The binder, an antibody Fv, covered a helical face of the YolD-like protein from Paenibacillus pini, along with neighbouring strands and a loop. That surface mixed acidic, basic and hydrophobic side chains. All structures and outcomes here were computed, not measured.

Target: MQNKDSRVKPIIDEQQWQLVEEALGSSFRERVRVTLIIFDPFEDKQLSGVVTTVNTHLKEIKLSYDDDFSWIKFSDILSAYT

Starting binder: VH: QVQLVQSGAEVKKPGSSVKVSCKASGYTKGFNEMHWVRQAPGQGLEWMGWILINFELTQYNEKFKGRVTITADKSTSTAYMELSSLRSEDTAVYYCARYVDDSLYWGQGTTVTVSS VL: DIQMTQSPSSLSASVGDRVTITCKASQNIDSYLAWYQQKPGKAPKSLISSASTLQSGVPSRFSGSGSGTDFTLTISSLQPEDFATYFCQQSYSDTYTFGQGTKVEIK

Predicted starting complex, target first:
Amino acid sequence: MQNKDSRVKPIIDEQQWQLVEEALGSSFRERVRVTLIIFDPFEDKQLSGVVTTVNTHLKEIKLSYDDDFSWIKFSDILSAYT
Amino acid sequence: QVQLVQSGAEVKKPGSSVKVSCKASGYTKGFNEMHWVRQAPGQGLEWMGWILINFELTQYNEKFKGRVTITADKSTSTAYMELSSLRSEDTAVYYCARYVDDSLYWGQGTTVTVSS
Amino acid sequence: DIQMTQSPSSLSASVGDRVTITCKASQNIDSYLAWYQQKPGKAPKSLISSASTLQSGVPSRFSGSGSGTDFTLTISSLQPEDFATYFCQQSYSDTYTFGQGTKVEIK
Repeated sequence: MQNKDSRVKPIIDEQQWQLVEEALGSSFRERVRVTLIIFDPFEDKQLSGVVTTVNTHLKEIKLSYDDDFSWIKFSDILSAYT
Repeated sequence: QVQLVQSGAEVKKPGSSVKVSCKASGYTKGFNEMHWVRQAPGQGLEWMGWILINFELTQYNEKFKGRVTITADKSTSTAYMELSSLRSEDTAVYYCARYVDDSLYWGQGTTVTVSS
Repeated sequence: DIQMTQSPSSLSASVGDRVTITCKASQNIDSYLAWYQQKPGKAPKSLISSASTLQSGVPSRFSGSGSGTDFTLTISSLQPEDFATYFCQQSYSDTYTFGQGTKVEIK
């Protein structure tokens, strides 16, 4: 079994980035749930919520849940779908 | 590389409107953030606003007091800037610019001349 | 609005001179500061991002420093192609602003 204690962020091609941006934009515009696969040095994470805020200074989106939220760096998003 | 191609030069009369287009080709990882900046002859750079094309989210320089409208067509990767109630002091080169890698990468500019 | 003030507004220099241009922000902008070069009739060209990061293809004689409110662009040995107008620009807030520009002229 391969060691997963420290992983390098995979390279995402242009077409995949276009899909991620469109999914985030659709969630923001239409207030629909989006599912994100997020890079982590140990194991990718999956989160689902609505994009409610975009911070262009910090290049983050706010993913909101029922009674909580997470700030997600755009650069950490590997895939997204609605 | 991202390439920005703007519409051609325009000559306008005072009181009219102008709509400049900016088509992006190529793609980079990050927000699709498009800015508009103008430069009057012999003057500095004046930021007008930005749009996040895929979010249809805009921010404007309040100096223009609702005279500027920035829009986009996501299907063609084209941003538009419309400036209304034109005055002679609006004579300038209008640039679109993509914000990538913490700086702006500029289109070729569109000269707008407002004269009677 | 965050005001960006450049000094000097213009300067005259000879080829080989060390040129220093400063940019002062009206409030803390961390390192969200870029420098641009513009030649007559051309669009601005990015030189430095994030206060000190040299952009691809930009000669190493260009350097940037500073953080907070005070920033410096340095050209270590001025070349003939460096006579241009230089602008700083902040991206700390979502309402961007430019310095008024510094024109570097031949002496």

Binder residues are marked HC (heavy chain) or LC (light chain), and unmarked residues are the target's. Numbering is sequential along each chain. The template is the best design at each point.

At the start, HC CDR1 reached from Glu14 to Phe74, HC CDR2 lay over Leu24, Gly25, Phe28 and Thr56, and the LC met His57.

## Mutant 1: HC 28

In silico, HC Thr28→Val improved affinity over the starting design. Neither side chain held a steady target contact, but new packing appeared elsewhere: HC Lys29 against Phe74, HC Phe31 against Thr56, and HC Leu57 against Phe28. Swapping a hydroxyl for a methyl may have acted indirectly, by reseating CDR1. This became the template.

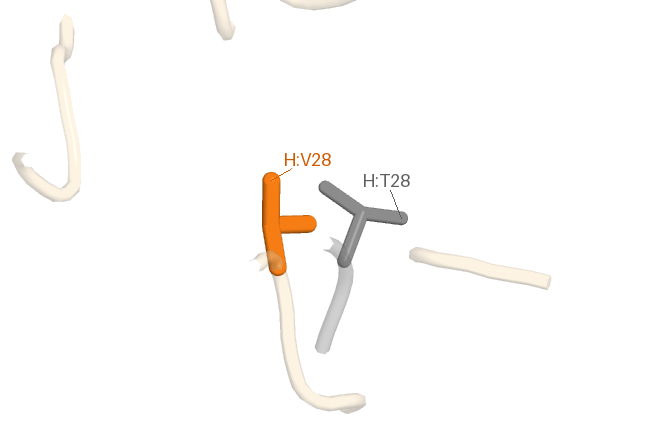
HC Thr28→Val, with the old binder laid onto the new pose, the old side chain gray, the new one orange, and no target residue (blue in other close-ups) near enough to draw. Only one of the repeated predictions is pictured each time, with dashes for its possible hydrogen bonds; some don't hold up in repeat predictions, and the text doesn't count them.

## Mutant 2: HC 29, HC 31 and LC 32

After HC Lys29→Gly, HC Phe31→Pro and LC Tyr32→Met, the binder showed a predicted loss in affinity. HC Phe31 had packed against Thr56, Lys59, Ile61 and Phe74, whereas proline kept only Phe74. HC Gly29 merely grazed Trp17, as LC Met32 did His57. Lost packing was a plausible cause, though no single replacement could be blamed.

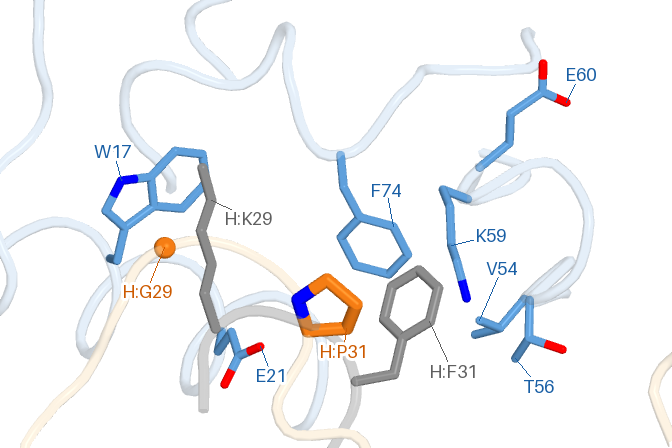
HC Phe31→Pro and HC Lys29→Gly, with target residues including Trp17, Lys59 and Phe74.

## Mutant 3: HC 29, 33 and 57

With HC Lys29→Pro, HC Glu33→Pro and HC Leu57→Lys, the binder was modelled to bind about as before. HC Pro29 gave up the packing on Trp17 and Phe74, and HC Pro33 lost a marginal touch on Thr56. HC Lys57 still lay against Phe28 and added a hydrogen bond to the Val54 backbone. Gains and losses may have cancelled, and the template stayed.

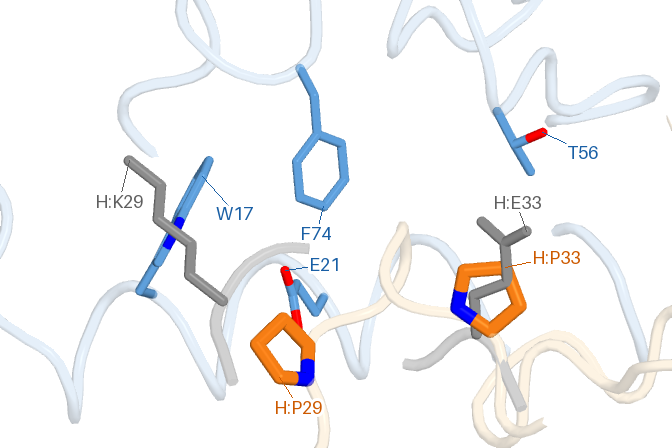
HC Lys29→Pro and HC Glu33→Pro, with Trp17, Glu21, Thr56 and Phe74.

## Mutant 4: HC 30, HC 54 and LC 32

Computed affinity improved with HC Gly30→Ser, HC Asn54→Tyr and LC Tyr32→Asp. HC Tyr54 kept the asparagine's backbone hydrogen bond with Arg29, while also packing on Glu21 and Glu22 and hydrogen-bonding to Gln18. HC Ser30 lost the glycine's backbone bond to Glu21, though HC Asn32 picked one up, and LC Asp32 only brushed His57. The tyrosine looked the likeliest contributor, but this mutant could not isolate it. All three were carried into the new template.

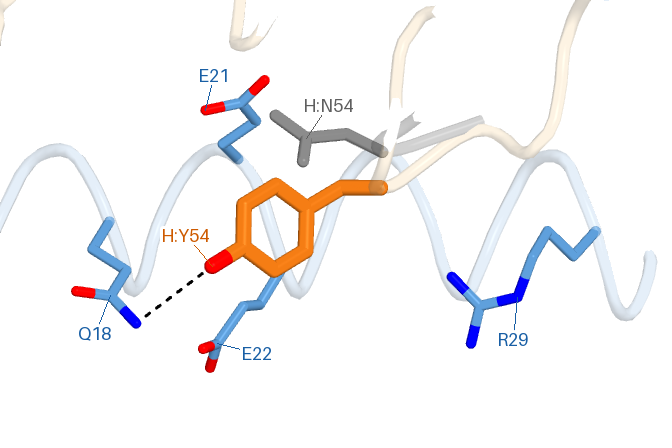
HC Asn54→Tyr, with Gln18, Glu21, Glu22 and Arg29.

## Mutant 5: HC 30

After HC Ser30→Thr, predicted affinity was level with the template's. Serine had sat at the fringe of Glu21 and Phe74. Threonine made a backbone hydrogen bond with Trp17, and HC Asn32 engaged Glu21 more closely. These added contacts brought no evident benefit, so serine stayed.

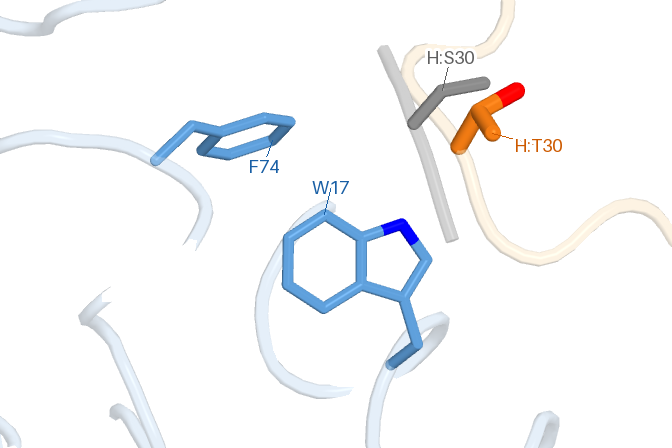
HC Ser30→Thr, with Trp17 and Phe74.

## Mutant 6: HC 29, HC 55 and LC 92

Once HC Lys29→Tyr, HC Phe55→Tyr and LC Tyr92→His were introduced, the binder was predicted to bind far more loosely. HC Tyr55 kept the phenylalanine's packing on Leu24, Gly25, Phe28 and Val54. HC Tyr29 only skimmed the helix, and LC His92 gained a backbone hydrogen bond with His57. Elsewhere, HC Asn32 lost its backbone bond to Glu21, and HC Leu52 left Val54. Burying a hydroxyl in a hydrophobic patch may have been costly, but the contacts did not clearly explain so large a drop.

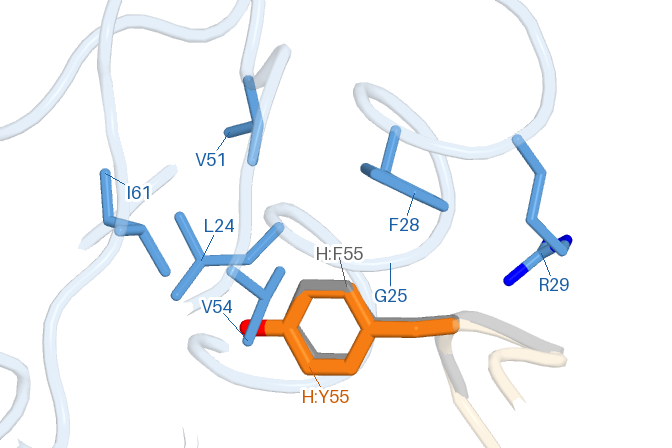
HC Phe55→Tyr, with target residues including Leu24, Gly25, Phe28 and Val54.

## Mutant 7: HC 29

In silico, HC Lys29→Leu left affinity on par with the template. Leucine packed against Trp17, which lysine had only grazed, and HC Asn32 gained contact with Glu21. The extra hydrophobic contact apparently bought little, and lysine was retained.

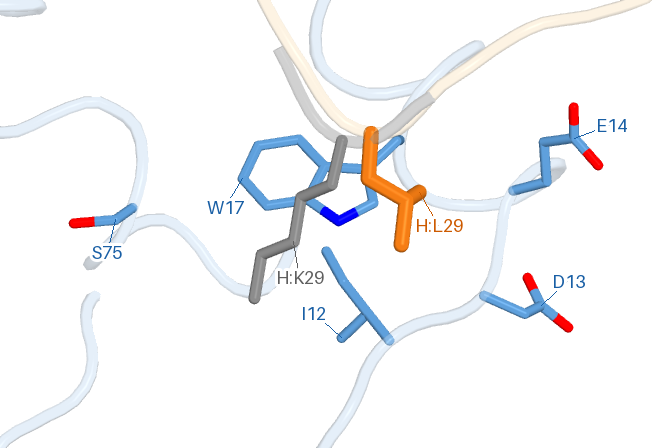
HC Lys29→Leu, with target residues including Ile12, Glu14 and Trp17.

## Mutant 8: HC 27

HC Tyr27→Lys brought a predicted gain in affinity. Tyrosine had packed on Glu14 and Gln18. Lysine kept both, reached Gln15 and hydrogen-bonded to Gln18. HC Lys29 also settled against Glu14, and HC Phe31 against Glu21. A flexible, positive side chain probably suited this polar, acidic stretch of helix, although no salt bridge appeared. This became the template.

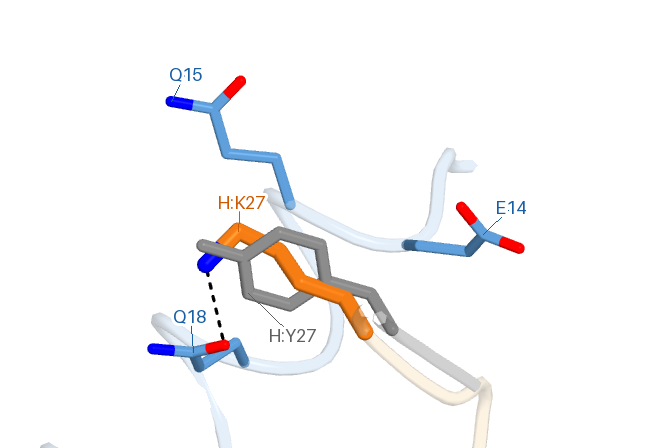
HC Tyr27→Lys, with Glu14, Gln15 and Gln18.

## Mutant 9: HC 55

With HC Phe55→Asp, modelled binding became far looser. The ring had covered Glu21, Leu24, Gly25, Phe28 and Val54, and the mutant could not be placed reliably on the target. A short carboxylate would presumably leave this greasy patch unfilled while bringing negative charge near Glu21.

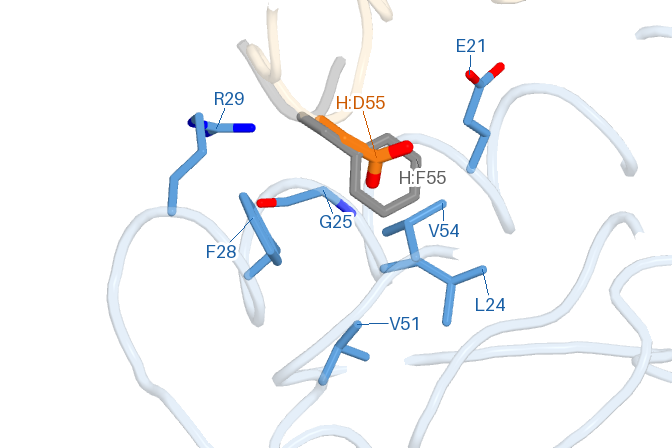
HC Phe55→Asp laid onto the earlier design's pose, with target residues including Glu21, Leu24, Phe28 and Val54.

## Mutant 10: HC 29

Computed affinity declined sharply when HC Lys29→Leu was made in the template carrying HC Lys27. HC Lys29 had packed on Glu14 and Trp17, and leucine kept only Glu14. HC Lys27 lost its packing on Gln15 and Gln18, and HC Tyr54 its packing on Gln18. The same replacement had been neutral alongside HC Tyr27, which suggested that the two lysines worked together to seat the loop.

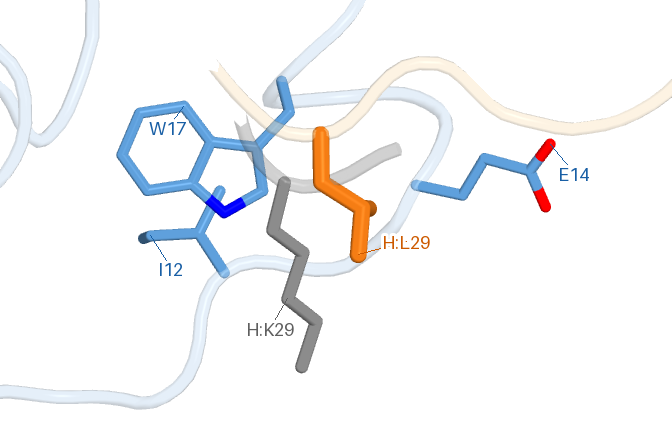
HC Lys29→Leu, with Ile12, Glu14 and Trp17.

## Mutant 11: HC 57

After HC Leu57→Tyr, the binder showed a predicted loss in affinity. Leucine had packed on Phe28 and Val54. Tyrosine held only Phe28, and HC Phe55 slipped off Glu21. A rigid ring may have fitted here less well than leucine or the flexible lysine of mutant 3.

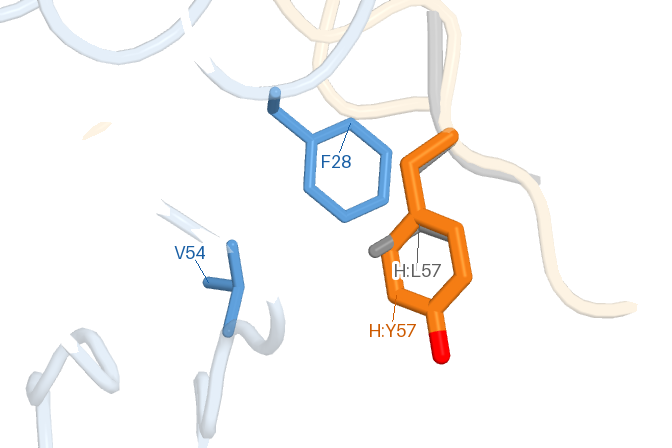
HC Leu57→Tyr, with Phe28 and Val54.

## Mutant 12: HC 50

With HC Trp50→His, the binder was expected to bind much as before. The smaller ring lost the tryptophan's packing on Thr56, while HC Lys29 gained contact with Asp13. The Thr56 contact therefore seemed dispensable, but the template was unchanged.

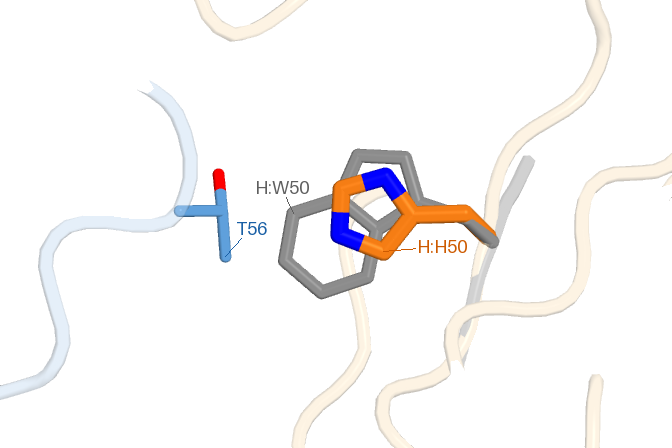
HC Trp50→His, with Thr56.

## Mutant 13: HC 54

In silico, reverting HC Tyr54→Asn cut affinity steeply. Asparagine kept Glu21, Glu22 and the backbone bond with Arg29, but no longer reached Gln18. The pose shifted, and HC Lys27 lost its packing on Glu14, Gln15 and Gln18. A new salt bridge from HC Glu56 to Arg29 did not compensate. This supported tyrosine as a contributor in mutant 4.

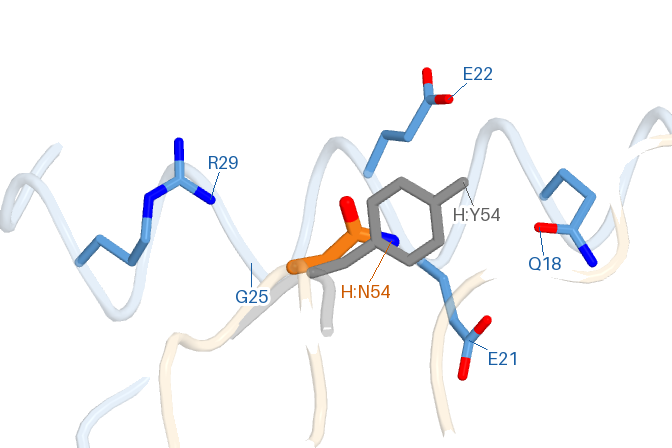
HC Tyr54→Asn, with target residues including Gln18, Glu21, Glu22 and Arg29.

## Mutant 14: HC 27, LC 32 and LC 95

After HC Lys27→Tyr, LC Asp32→Trp and LC Thr95→Ser, predicted affinity fell below the template's. HC Tyr27 touched only Glu14, giving up Gln15 and Gln18. LC Trp32 packed on His57, and neither residue at LC 95 held a steady contact. The decline agreed with the preference for HC Lys27, though the LC replacements could also have contributed.

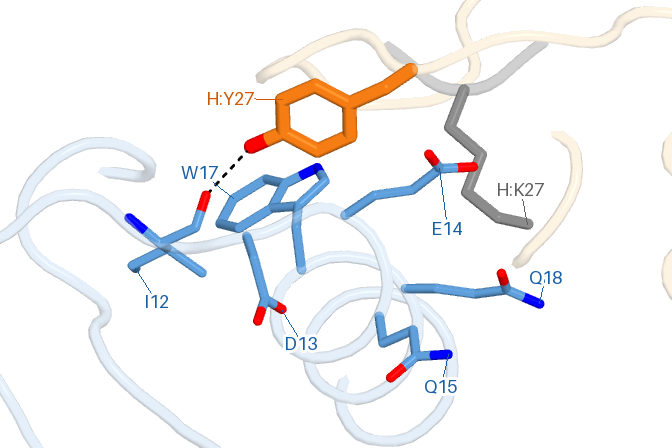
HC Lys27→Tyr, with target residues including Glu14, Gln15 and Gln18.

## Mutant 15: HC 54

Once HC Tyr54→His was introduced, modelled binding was much looser. Histidine kept Glu21, Glu22 and the backbone bond with Arg29, and added a hydrogen bond to Glu22. Like asparagine, however, it missed Gln18, and HC Lys27 again lost packing on Gln15 and Gln18. Tyrosine's reach seemed to matter more than simply having a ring.

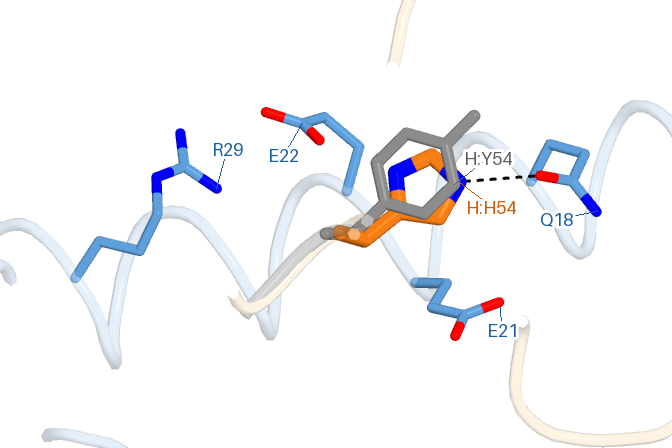
HC Tyr54→His, with Gln18, Glu21, Glu22 and Arg29.

## What the target wanted

The best design was mutant 8, predicted to bind far better than the start, with a confidently modelled interface. It carried HC Tyr27→Lys, HC Thr28→Val, HC Gly30→Ser, HC Asn54→Tyr and LC Tyr32→Asp.

Final binder: VH: QVQLVQSGAEVKKPGSSVKVSCKASGKVKSFNEMHWVRQAPGQGLEWMGWILIYFELTQYNEKFKGRVTITADKSTSTAYMELSSLRSEDTAVYYCARYVDDSLYWGQGTTVTVSS VL: DIQMTQSPSSLSASVGDRVTITCKASQNIDSDLAWYQQKPGKAPKSLISSASTLQSGVPSRFSGSGSGTDFTLTISSLQPEDFATYFCQQSYSDTYTFGQGTKVEIK

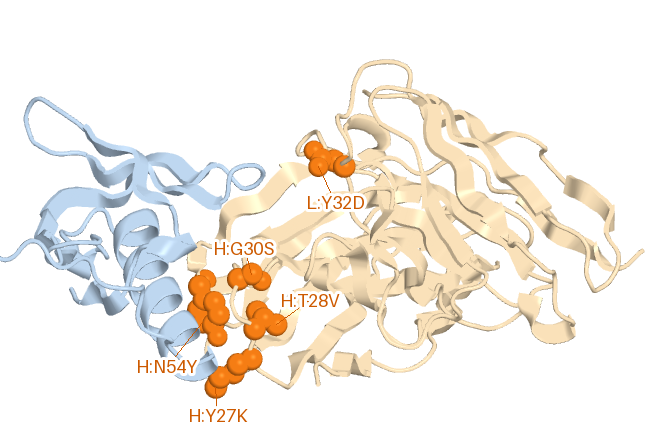
The whole final complex, with the target pale blue, the binder pale orange and side chains that differ from the start as orange spheres.

The predictions favored an interface carried by HC CDR1 and CDR2. The polar helix from Glu14 to Glu22 was best met by lysines at HC 27 and 29, supported by valine at HC 28, and by a tyrosine at HC 54 long enough to reach Gln18. The hydrophobic patch around Leu24, Phe28 and Val54 favored phenylalanine at HC 55, with leucine beside it at HC 57. HC Phe31 packed against Ile61 and Phe74, though it was never tested alone. HC 30 and 50 tolerated conservative changes.

The predictions argued against aspartate at HC 55, shorter side chains at HC 54, tyrosine at HC 57, and leucine at HC 29 once HC Lys27 was present.